# Shaping a nanobody against an archaeal MobA-like protein

The starting design was a nanobody set against an archaeal MobA-like NTP transferase domain-containing protein. All structures and outcomes here come from a structural model, so the effects are plausible predictions that no experiment has checked.

Target sequence: MRKADGLIMAGGKGSRFGSGEKPLAQIKGRPIIDYVVAAMMQARLVRWIYVAVSPHTPNTARHLEKAWRGSVRLIHTPGAGYIEDLRRTAATLHSPAILVCPADMPLLRGDLLDFVVESFFETGKPSLVVVVPLWLITRLGLESPFTMKVDGEEVAPSGVNVVNGIELASRETLEESYLKVDVEAFAVNVNTVNHLKVAERLLSPTKRSIPLEGHRPMRKFMKS

Starting nanobody: EVQLVESGGGLVQPGGSLRLSCAASGRTYSAYLMGWFRQAPGKGRELVASITSGNGNTYYPDSVEGRFTISRDNAKRMVYLQMNSLRAEDTAVYYCAAGDFEPRSGDLYYWGQGTQVTVSS

Modelled complex:
């Protein structure tokens, strides 16, 4: 099984979240980024775990050095914007497969990340964009500024992607594949206090586990 | 530094057409997702068209479907919005935007300054 390198993007300003650094916001007494790190550590198809931090997130960097020493590697970026920081990080990593996750997705699990990595390698294409149905975002009381259409269905980008980092660093554009998944874990990003409350409810011990087969499309999407 | 510059706005009668242009410089053009948003007075910004950088996959909300067309010209690093059959409710400031990997954060990393479109009978 081919593996990817994991990259958590934790260098953003978090403008909508209020004061403090968004990756350190607490859910059930733990920083939100710790949930994403733990998911990547549980994934069997994730090799190295990197976290991109910036001058906007110095306390996040200190937390990771303290709590996750030896488990993650920090990449210090200028904080010049998400796209620029990602391309600079990709140039540093020289990795043909980078699993990119936002720092604010606390519901991710290792088995979900393995499914995404497997799907990327099956496409043979340099970019896989995970998308979720817009109705799922709406049902959860969330929102997305961008909407896409995949196979006639309205979807939103999840924020989870797999890219060939060598091509990302050197090419203007990459051919995309889409992976449409009906899974709450890919739909919940935390950008506001309301989103934090949604995520906390979904992490509740009283929430029953739902088999992935019922929430995951069996069909992969290729460029149409 | 990344910049997006819109042009092509103006005053037009109902039923008329305009073509908006967005010139991208620096690293902005290589974003995975580019789009046009509009903001009418007293309202929030709404997406009216998006296009992906690799495949050119497009999206339009129902309010503009069939009337608006987004396109891109990679050689010129331009994104266009062709607006046909304009209506009074299309009156707004139109913004070009670029995003990647976290478009759901609500913070698109790059926005233009906007161009005014006024549809007046």
């Amino acid at each position: 099984m081919r593996k990817a390198d994991g990259l958590i993007m934790a260098g953003g300003k978090g403008s909508r979240f209020g004061s403090g650094e968004k990756p350190l916001a607490q859910i059930k007494g733990r920083p939100i980024i710790d949930y994403v790190v733990a998911a990547m550590m549980q994934a069997r198809l994730v090799r190295w775990i990197y976290v991109a931090v910036s001058p906007h997130t110095p306390n996040t960097a200190r937390h990771l050095e303290k709590a996750w020493r030896g488990s993650v590697r920090l990449i210090h970026t200028p904080g010049a914007g998400y796209i620029e920081d990602l391309r600079r990080t990709a140039a540093t990593l020289h990795s043909p497969a980078i699993l990119v996750c936002p720092a604010d997705m606390p519901l991710l699990r290792g088995d979900l990340l393995d499914f995404v990595v497997e799907s990327f390698f099956e496409t043979g294409k340099p970019s896989l964009v995970v998308v979720v149905p817009l109705w799922l975002i709406t049902r959860l009381g969330l929102e997305s500024p961008f909407t896409m259409k995949v196979d006639g269905e309205e979807v939103a980008p999840s924020g989870v992607n797999v890219v060939n980092g060598i091509e990302l660093a050197s090419r203007e554009t990459l051919e995309e594949s889409y992976l449409k998944v009906d899974v709450e874990a890919f739909a919940v990003n935390v950008n506001t206090v309301n989103h934090l409350k949604v995520a906390e409810r979904l992490l509740s011990p009283t929430k029953r586990s739902i088999p992935l087969e019922g929430h995951r499309p069996m069909r992969k999407f290729m460029k149409s | 530094e990344v910049q997006l510059v819109e042009s092509g706005g103006g005053l037009v009668q109902p039923g008329g057409s305009l073509r908006l242009s967005c010139a991208a410089s620096g690293r902005t053009y290589s974003a995975y997702l580019m789009g046009w948003f509009r903001q009418a007075p007293g309202k929030g910004r709404e997406l009216v068209a998006s296009i992906t950088s690799g495949n050119g996959n497009t999206y339009y909300p129902d309010s503009v479907e069939g009337r608006f067309t987004i396109s891109r010209d990679n050689a010129k690093r331009m994104v266009y919005l062709q607006m046909n059959s304009l209506r009074a409710e299309d009156t707004a400031v139109y913004y070009c935007a670029a995003g990647d990997f976290e478009p759901r954060s609500g913070d698109l990393y790059y926005w233009g300054q906007g161009t005014q479109v006024t549809v007046s009978s």

Residues are numbered sequentially along each chain, without an antibody numbering scheme.

The nanobody's L33, F37 and L47 gathered around the target's F146. CDR2 made hydrogen bonds to target E176 and the backbone of T147 and K149. CDR1 touched target E84, R87 and E172, while CDR3 stretched from the helix carrying target Y82 and I83 to the loop carrying N189.

## CDR2 and the target's T147 to K149

The first design, S50G/Y59R, scored far below the start in predicted binding. The model could no longer place the nanobody with confidence. S50 had hydrogen-bonded to the backbone of target T147, and Y59 had lain across T147, M148, K149 and E154. Glycine has no hydroxyl to offer and arginine could put positive charge near K149, so either substitution may have been responsible.

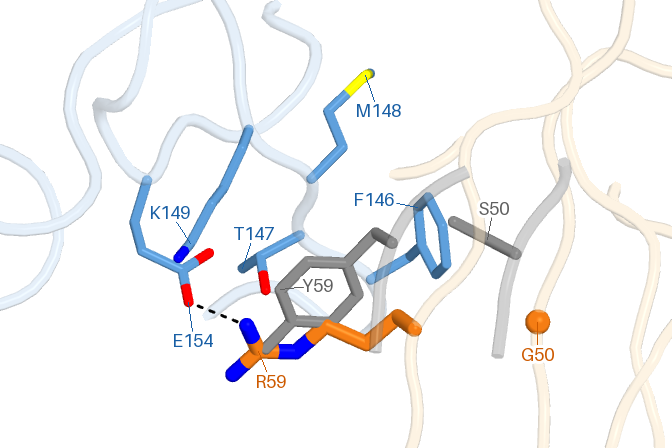
S50G/Y59R beside target F146, T147, M148, K149 and E154, with old side chains in gray, new ones in orange and target residues in blue. Each close-up shows one of several predicted models, with close polar atoms joined by dashes; the text follows the consensus of the predictions, so the two can differ.

## CDR3 and its neighboring loops

With G106A, predicted affinity rose, and this design became the current lead. G106 had only grazed target R16, the alanine made no lasting contact, and the nanobody's S30 lost its hydrogen bond to target R87. The contacts do not explain the gain, though alanine may have restrained a flexible loop.

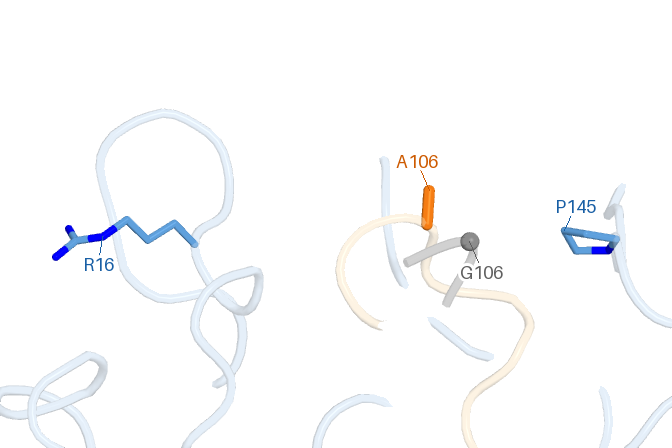
G106A with target R16 and P145.

D100I sharply reduced predicted binding. Isoleucine sat against target Y82 and I83 just as aspartate had, but the nanobody's Y32 lost target V129 and its L33 lost P157. A branched, nonpolar side chain may have unsettled the surrounding loops, despite its hydrophobic neighbors.

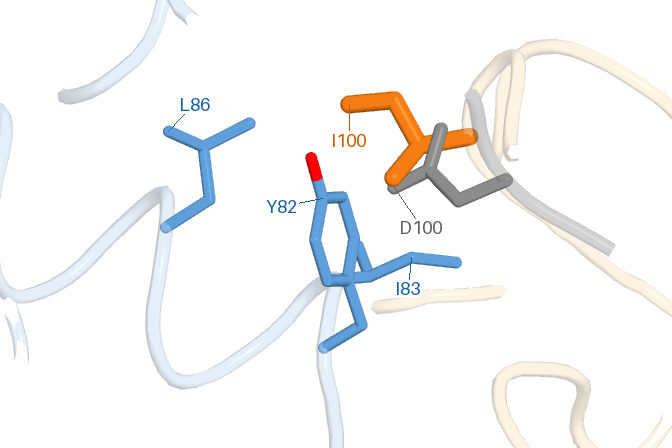
D100I with target Y82, I83 and L86.

N55F scored far below the current lead in predicted binding and left the pose uncertain. N55 had rested on target E176 and made hydrogen bonds there, including to its backbone. A bulky ring with no polar groups probably fitted this strand edge poorly.

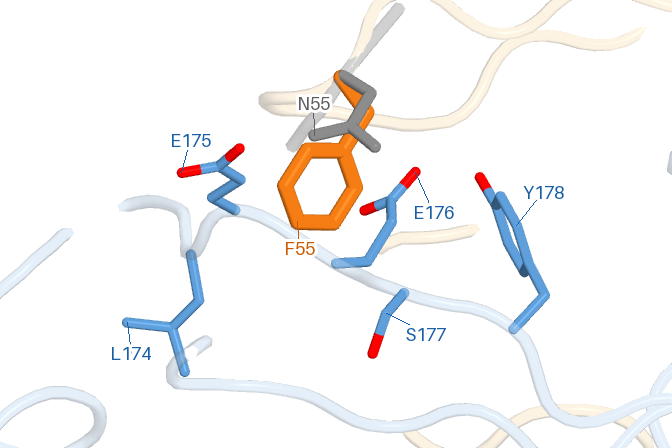
N55F laid onto the earlier design's pose, beside target L174 through Y178.

Predicted affinity fell steeply with F101T/R104T. T101 kept a backbone hydrogen bond to target G159 and gained a bond to N161, but lost phenylalanine's contact with V129. R104 had run along target I137, S144, A187 and N189, bonding to the backbone of S158 and A187. T104 gave these up and bonded to R16 and N191. Both side chains shrank, and their effects could not be separated.

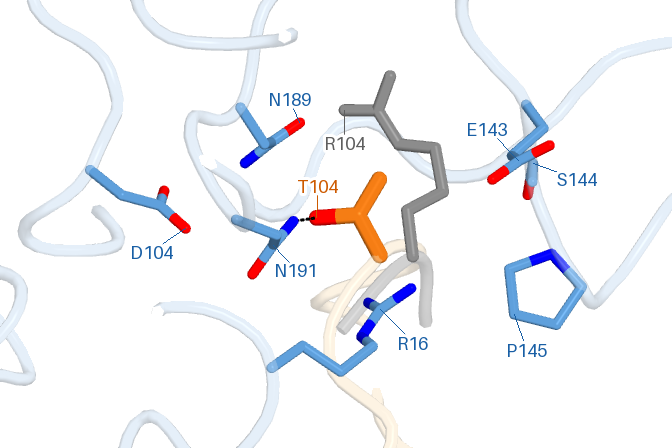
R104T with target R16, E143, S144, P145, N189 and N191.

Y32V also brought a large decrease in predicted affinity, and no reliable pose emerged. In the current lead, this CDR1 tyrosine touched target V129, M148 and E176. Valine was probably too short to span that surface.

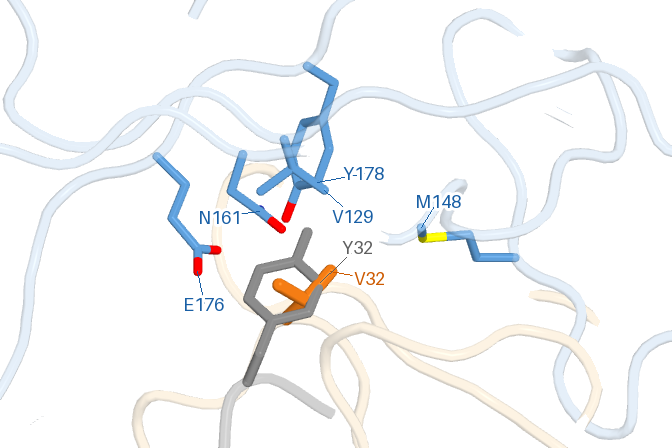
Y32V with target V129, M148, N161, E176 and Y178.

For N55S/R104L, predicted binding was greatly reduced. S55 still hydrogen-bonded to target E176 and added Y178, though it no longer packed against E176. L104 kept contact with target S144 and N189, but lacked arginine's bonds to the backbone of S158 and A187. The loss could have come from either site.

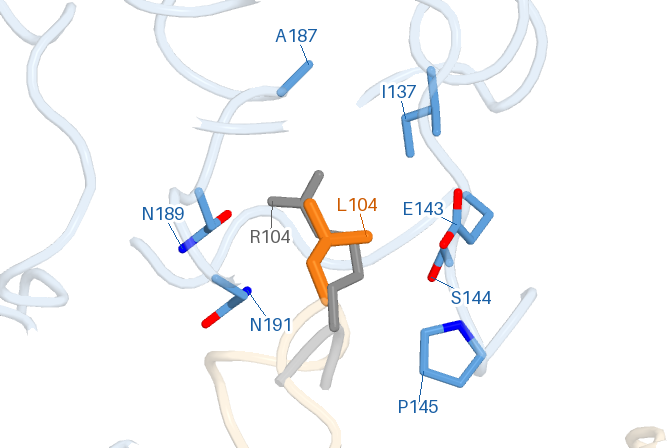
R104L with target I137, E143, S144, P145, A187, N189 and N191.

P103F lowered predicted affinity. Phenylalanine touched the same target residues as proline, F146 and P157, but the nanobody's Y32 lost V129 and its L33 lost M148 and P157. The larger ring may have crowded CDR1 away.

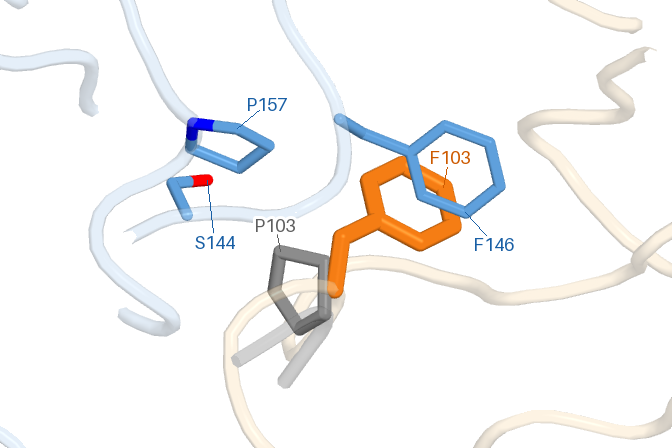
P103F with target S144, F146 and P157.

G54N scored well below the current lead in predicted binding, and the model did not settle on a pose. G54 had bonded to target E176 through its backbone. This CDR2 turn may depend on glycine's small size or conformational freedom.

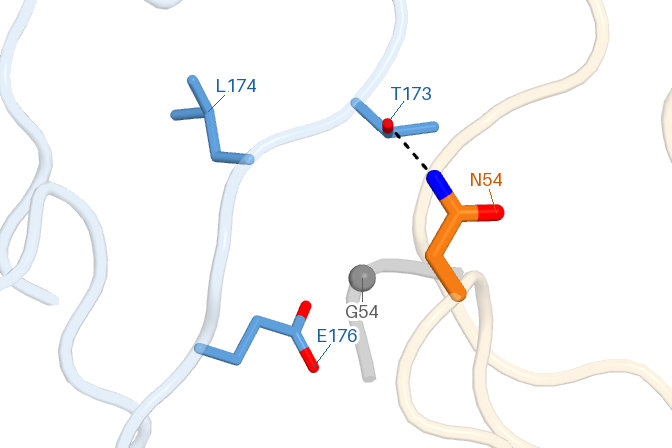
G54N with target T173, L174 and E176.

R104H caused a large fall in predicted affinity. Histidine still touched target I137 and N189 and bonded to the backbone of E143 and A187, but lost S144, S158 and N191. Because this substitution stood alone, it showed that R104 itself mattered. Arginine's length and positively charged, hydrogen-donating tip probably suited the backbone carbonyls here.

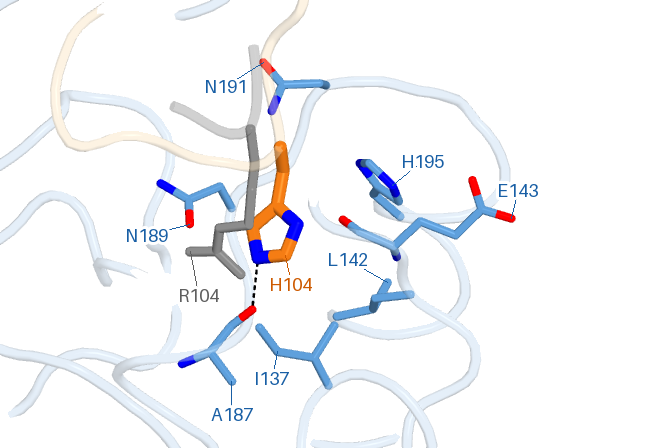
R104H with target I137, L142, E143, A187, N189, N191 and H195.

## Around the target's F146 and Y82

Predicted binding improved with Y109V, which joined G106A in the current lead. Valine kept tyrosine's contacts with target P145 and F146. Elsewhere, the nanobody's D100 gained a hydrogen bond to the backbone of target I83, while its R27 lost contact with E84. A smaller hydrophobic side chain may have let CDR3 seat more comfortably.

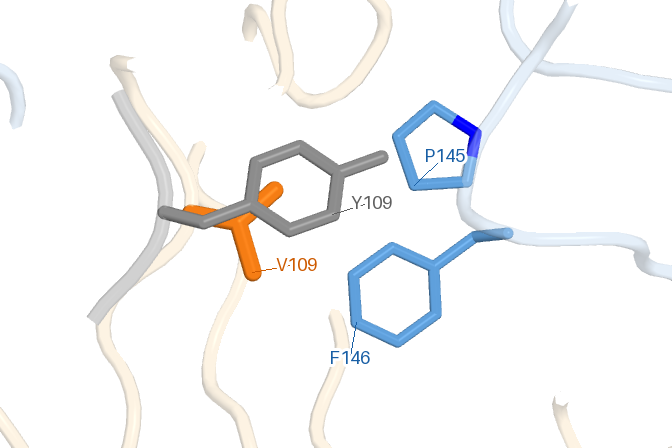
Y109V with target P145 and F146.

D100E/E102Y increased predicted affinity, and both substitutions were carried forward. The longer E100 reached target G81 and bonded to the backbone of Y82 as well as I83. E102 had sat close to target D104, a like charge. Y102 lay against target V129 and P157 and hydrogen-bonded to E176, while the nanobody's Y32 gained a bond to target R87. Better reach, relief of repulsion and new aromatic packing could all have helped, and neither substitution was tested alone.

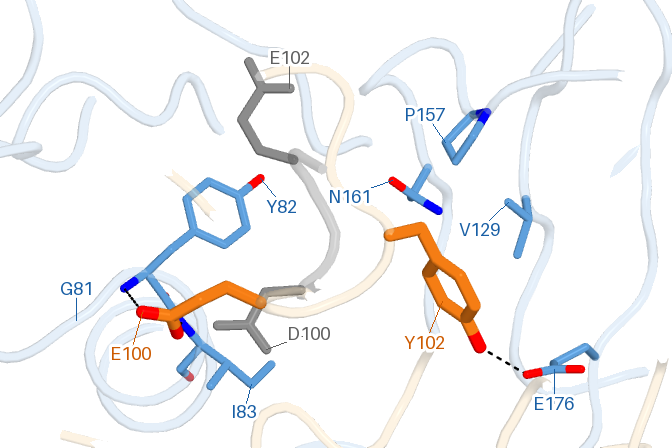
D100E/E102Y with target G81, Y82, I83, V129, P157, N161 and E176, the old binder laid onto the new pose.

## CDR1 and CDR2 along the interface

Y29H/G35N scored far below the current lead in predicted binding. Neither residue at position 29 held a steady contact. N35 pressed against target F146, which glycine had hardly reached, and the nanobody's L47 lost its contact with that ring. Hydrogen bonds from Y32 to target R87 and from T52 to target E176 also disappeared. A polar amide may have disturbed the hydrophobic patch, although Y29H could have contributed too.

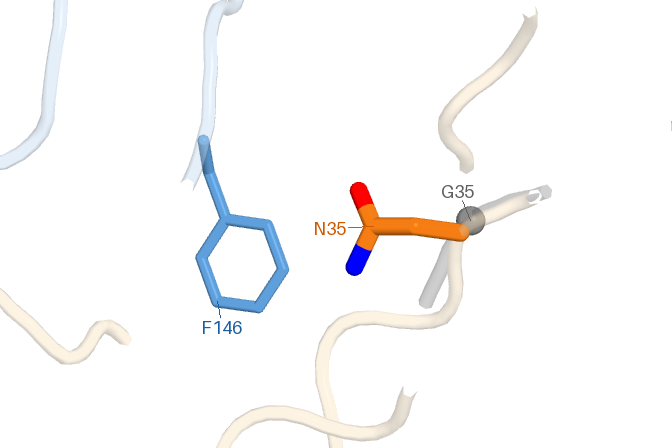
G35N with target F146.

Predicted affinity decreased with T52R/G54S. R52 kept a hydrogen bond to target Y178 and reached M148, K149 and S224, but gave up threonine's hold on E176. S54 bonded to E176 in place of glycine's backbone, and the nanobody's N55 lost its contacts with that residue. The new interactions apparently did not make up for the disrupted arrangement around E176.

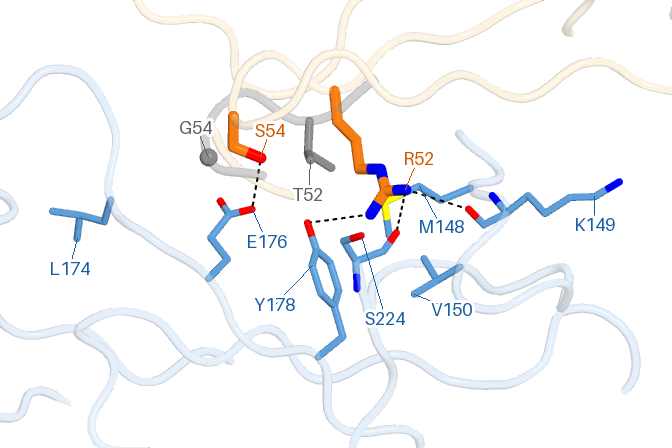
T52R/G54S with target M148, K149, V150, L174, E176, Y178 and S224.

Y32L/V109Y greatly reduced predicted binding. In the current lead, Y32 rested on target I83 and bonded to R87, whereas leucine found no stable partner. The restored Y109 touched target P145 and F146, as valine had. Both substitutions probably cost something, since Y32V had also been unfavorable and V109Y undid an earlier gain.

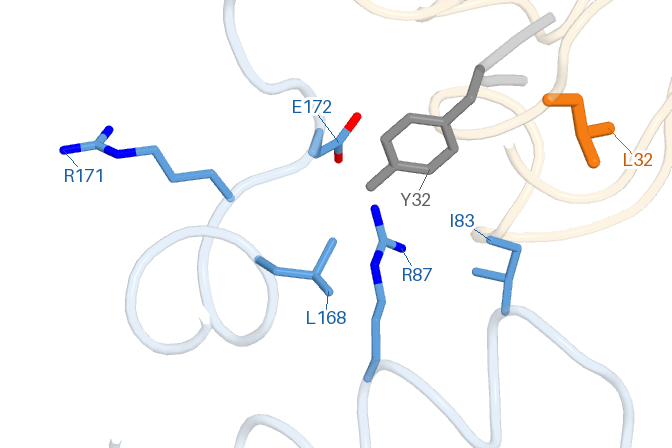
Y32L with target I83, R87, L168, R171 and E172.

With Y59N, predicted affinity fell. Asparagine still touched target M148 and K149 and made a hydrogen bond to T147, but it lost tyrosine's packing and hydrogen bond at E154. The shorter side chain probably covered too little of this surface.

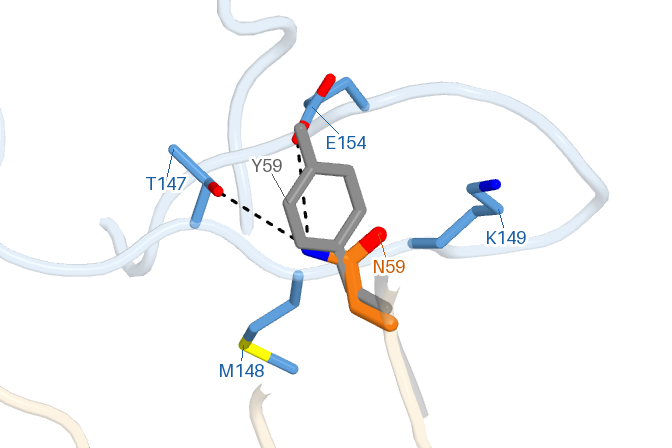
Y59N with target T147, M148, K149 and E154.

## The middle of CDR3

Y102L/R104Y scored far below the current lead in predicted binding. L102 gave up tyrosine's contacts with target V129, P157 and E176 and only skimmed other residues. Y104 lay against target F146 and P157, without arginine's hydrogen bonds to E143, A187 and N189. The pair seemed to rearrange the loop, and the loss could not be assigned to one substitution.

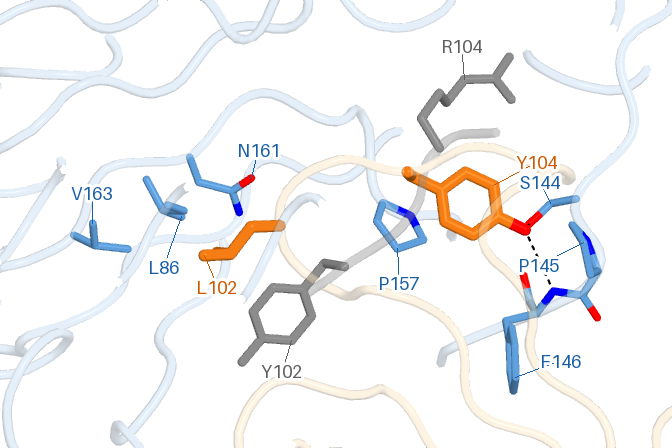
Y102L/R104Y with target L86, S144, P145, F146, P157, N161 and V163.

## What this target wants from a binder

The best design overall carried D100E/E102Y/G106A/Y109V. It scored far above the start in predicted binding, and its interface was modelled with confidence.

Final nanobody: EVQLVESGGGLVQPGGSLRLSCAASGRTYSAYLMGWFRQAPGKGRELVASITSGNGNTYYPDSVEGRFTISRDNAKRMVYLQMNSLRAEDTAVYYCAAGEFYPRSADLVYWGQGTQVTVSS

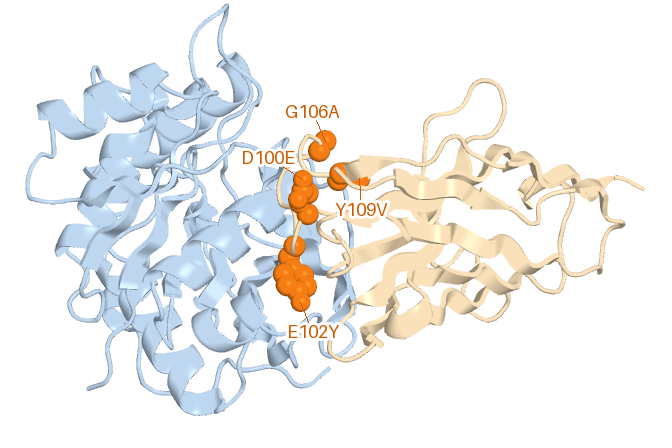
The final complex, with the target in pale blue, the nanobody in pale orange and side chains that differ from the start as orange spheres.

The predictions favor hydrophobic packing around target F146, supplied by the nanobody's L33, F37, L47, P103 and V109. Compact side chains did better than aromatic rings at 103 and 109. In CDR2, they favor keeping T52, G54 and N55 against target E176, with S50 at the T147 backbone and a tyrosine at 59 long enough to reach E154.

In CDR3, the favored combination is glutamate at 100 against the backbone of target Y82 and I83, F101 beside L86 and V163, and tyrosine at 102 spanning V129, P157 and E176. Alanine was preferred to glycine at 106, even without a steady contact. Every design that replaced R104 or CDR1's Y32 had much lower predicted affinity.

The predictions argue against adding bulk at 54 or 55, putting isoleucine at 100, or trading the nanobody's interface tyrosines at 32, 59 and 102 for shorter side chains. The evidence at 35, 50, 52, 101 and 102 is less certain, because those positions changed only in pairs.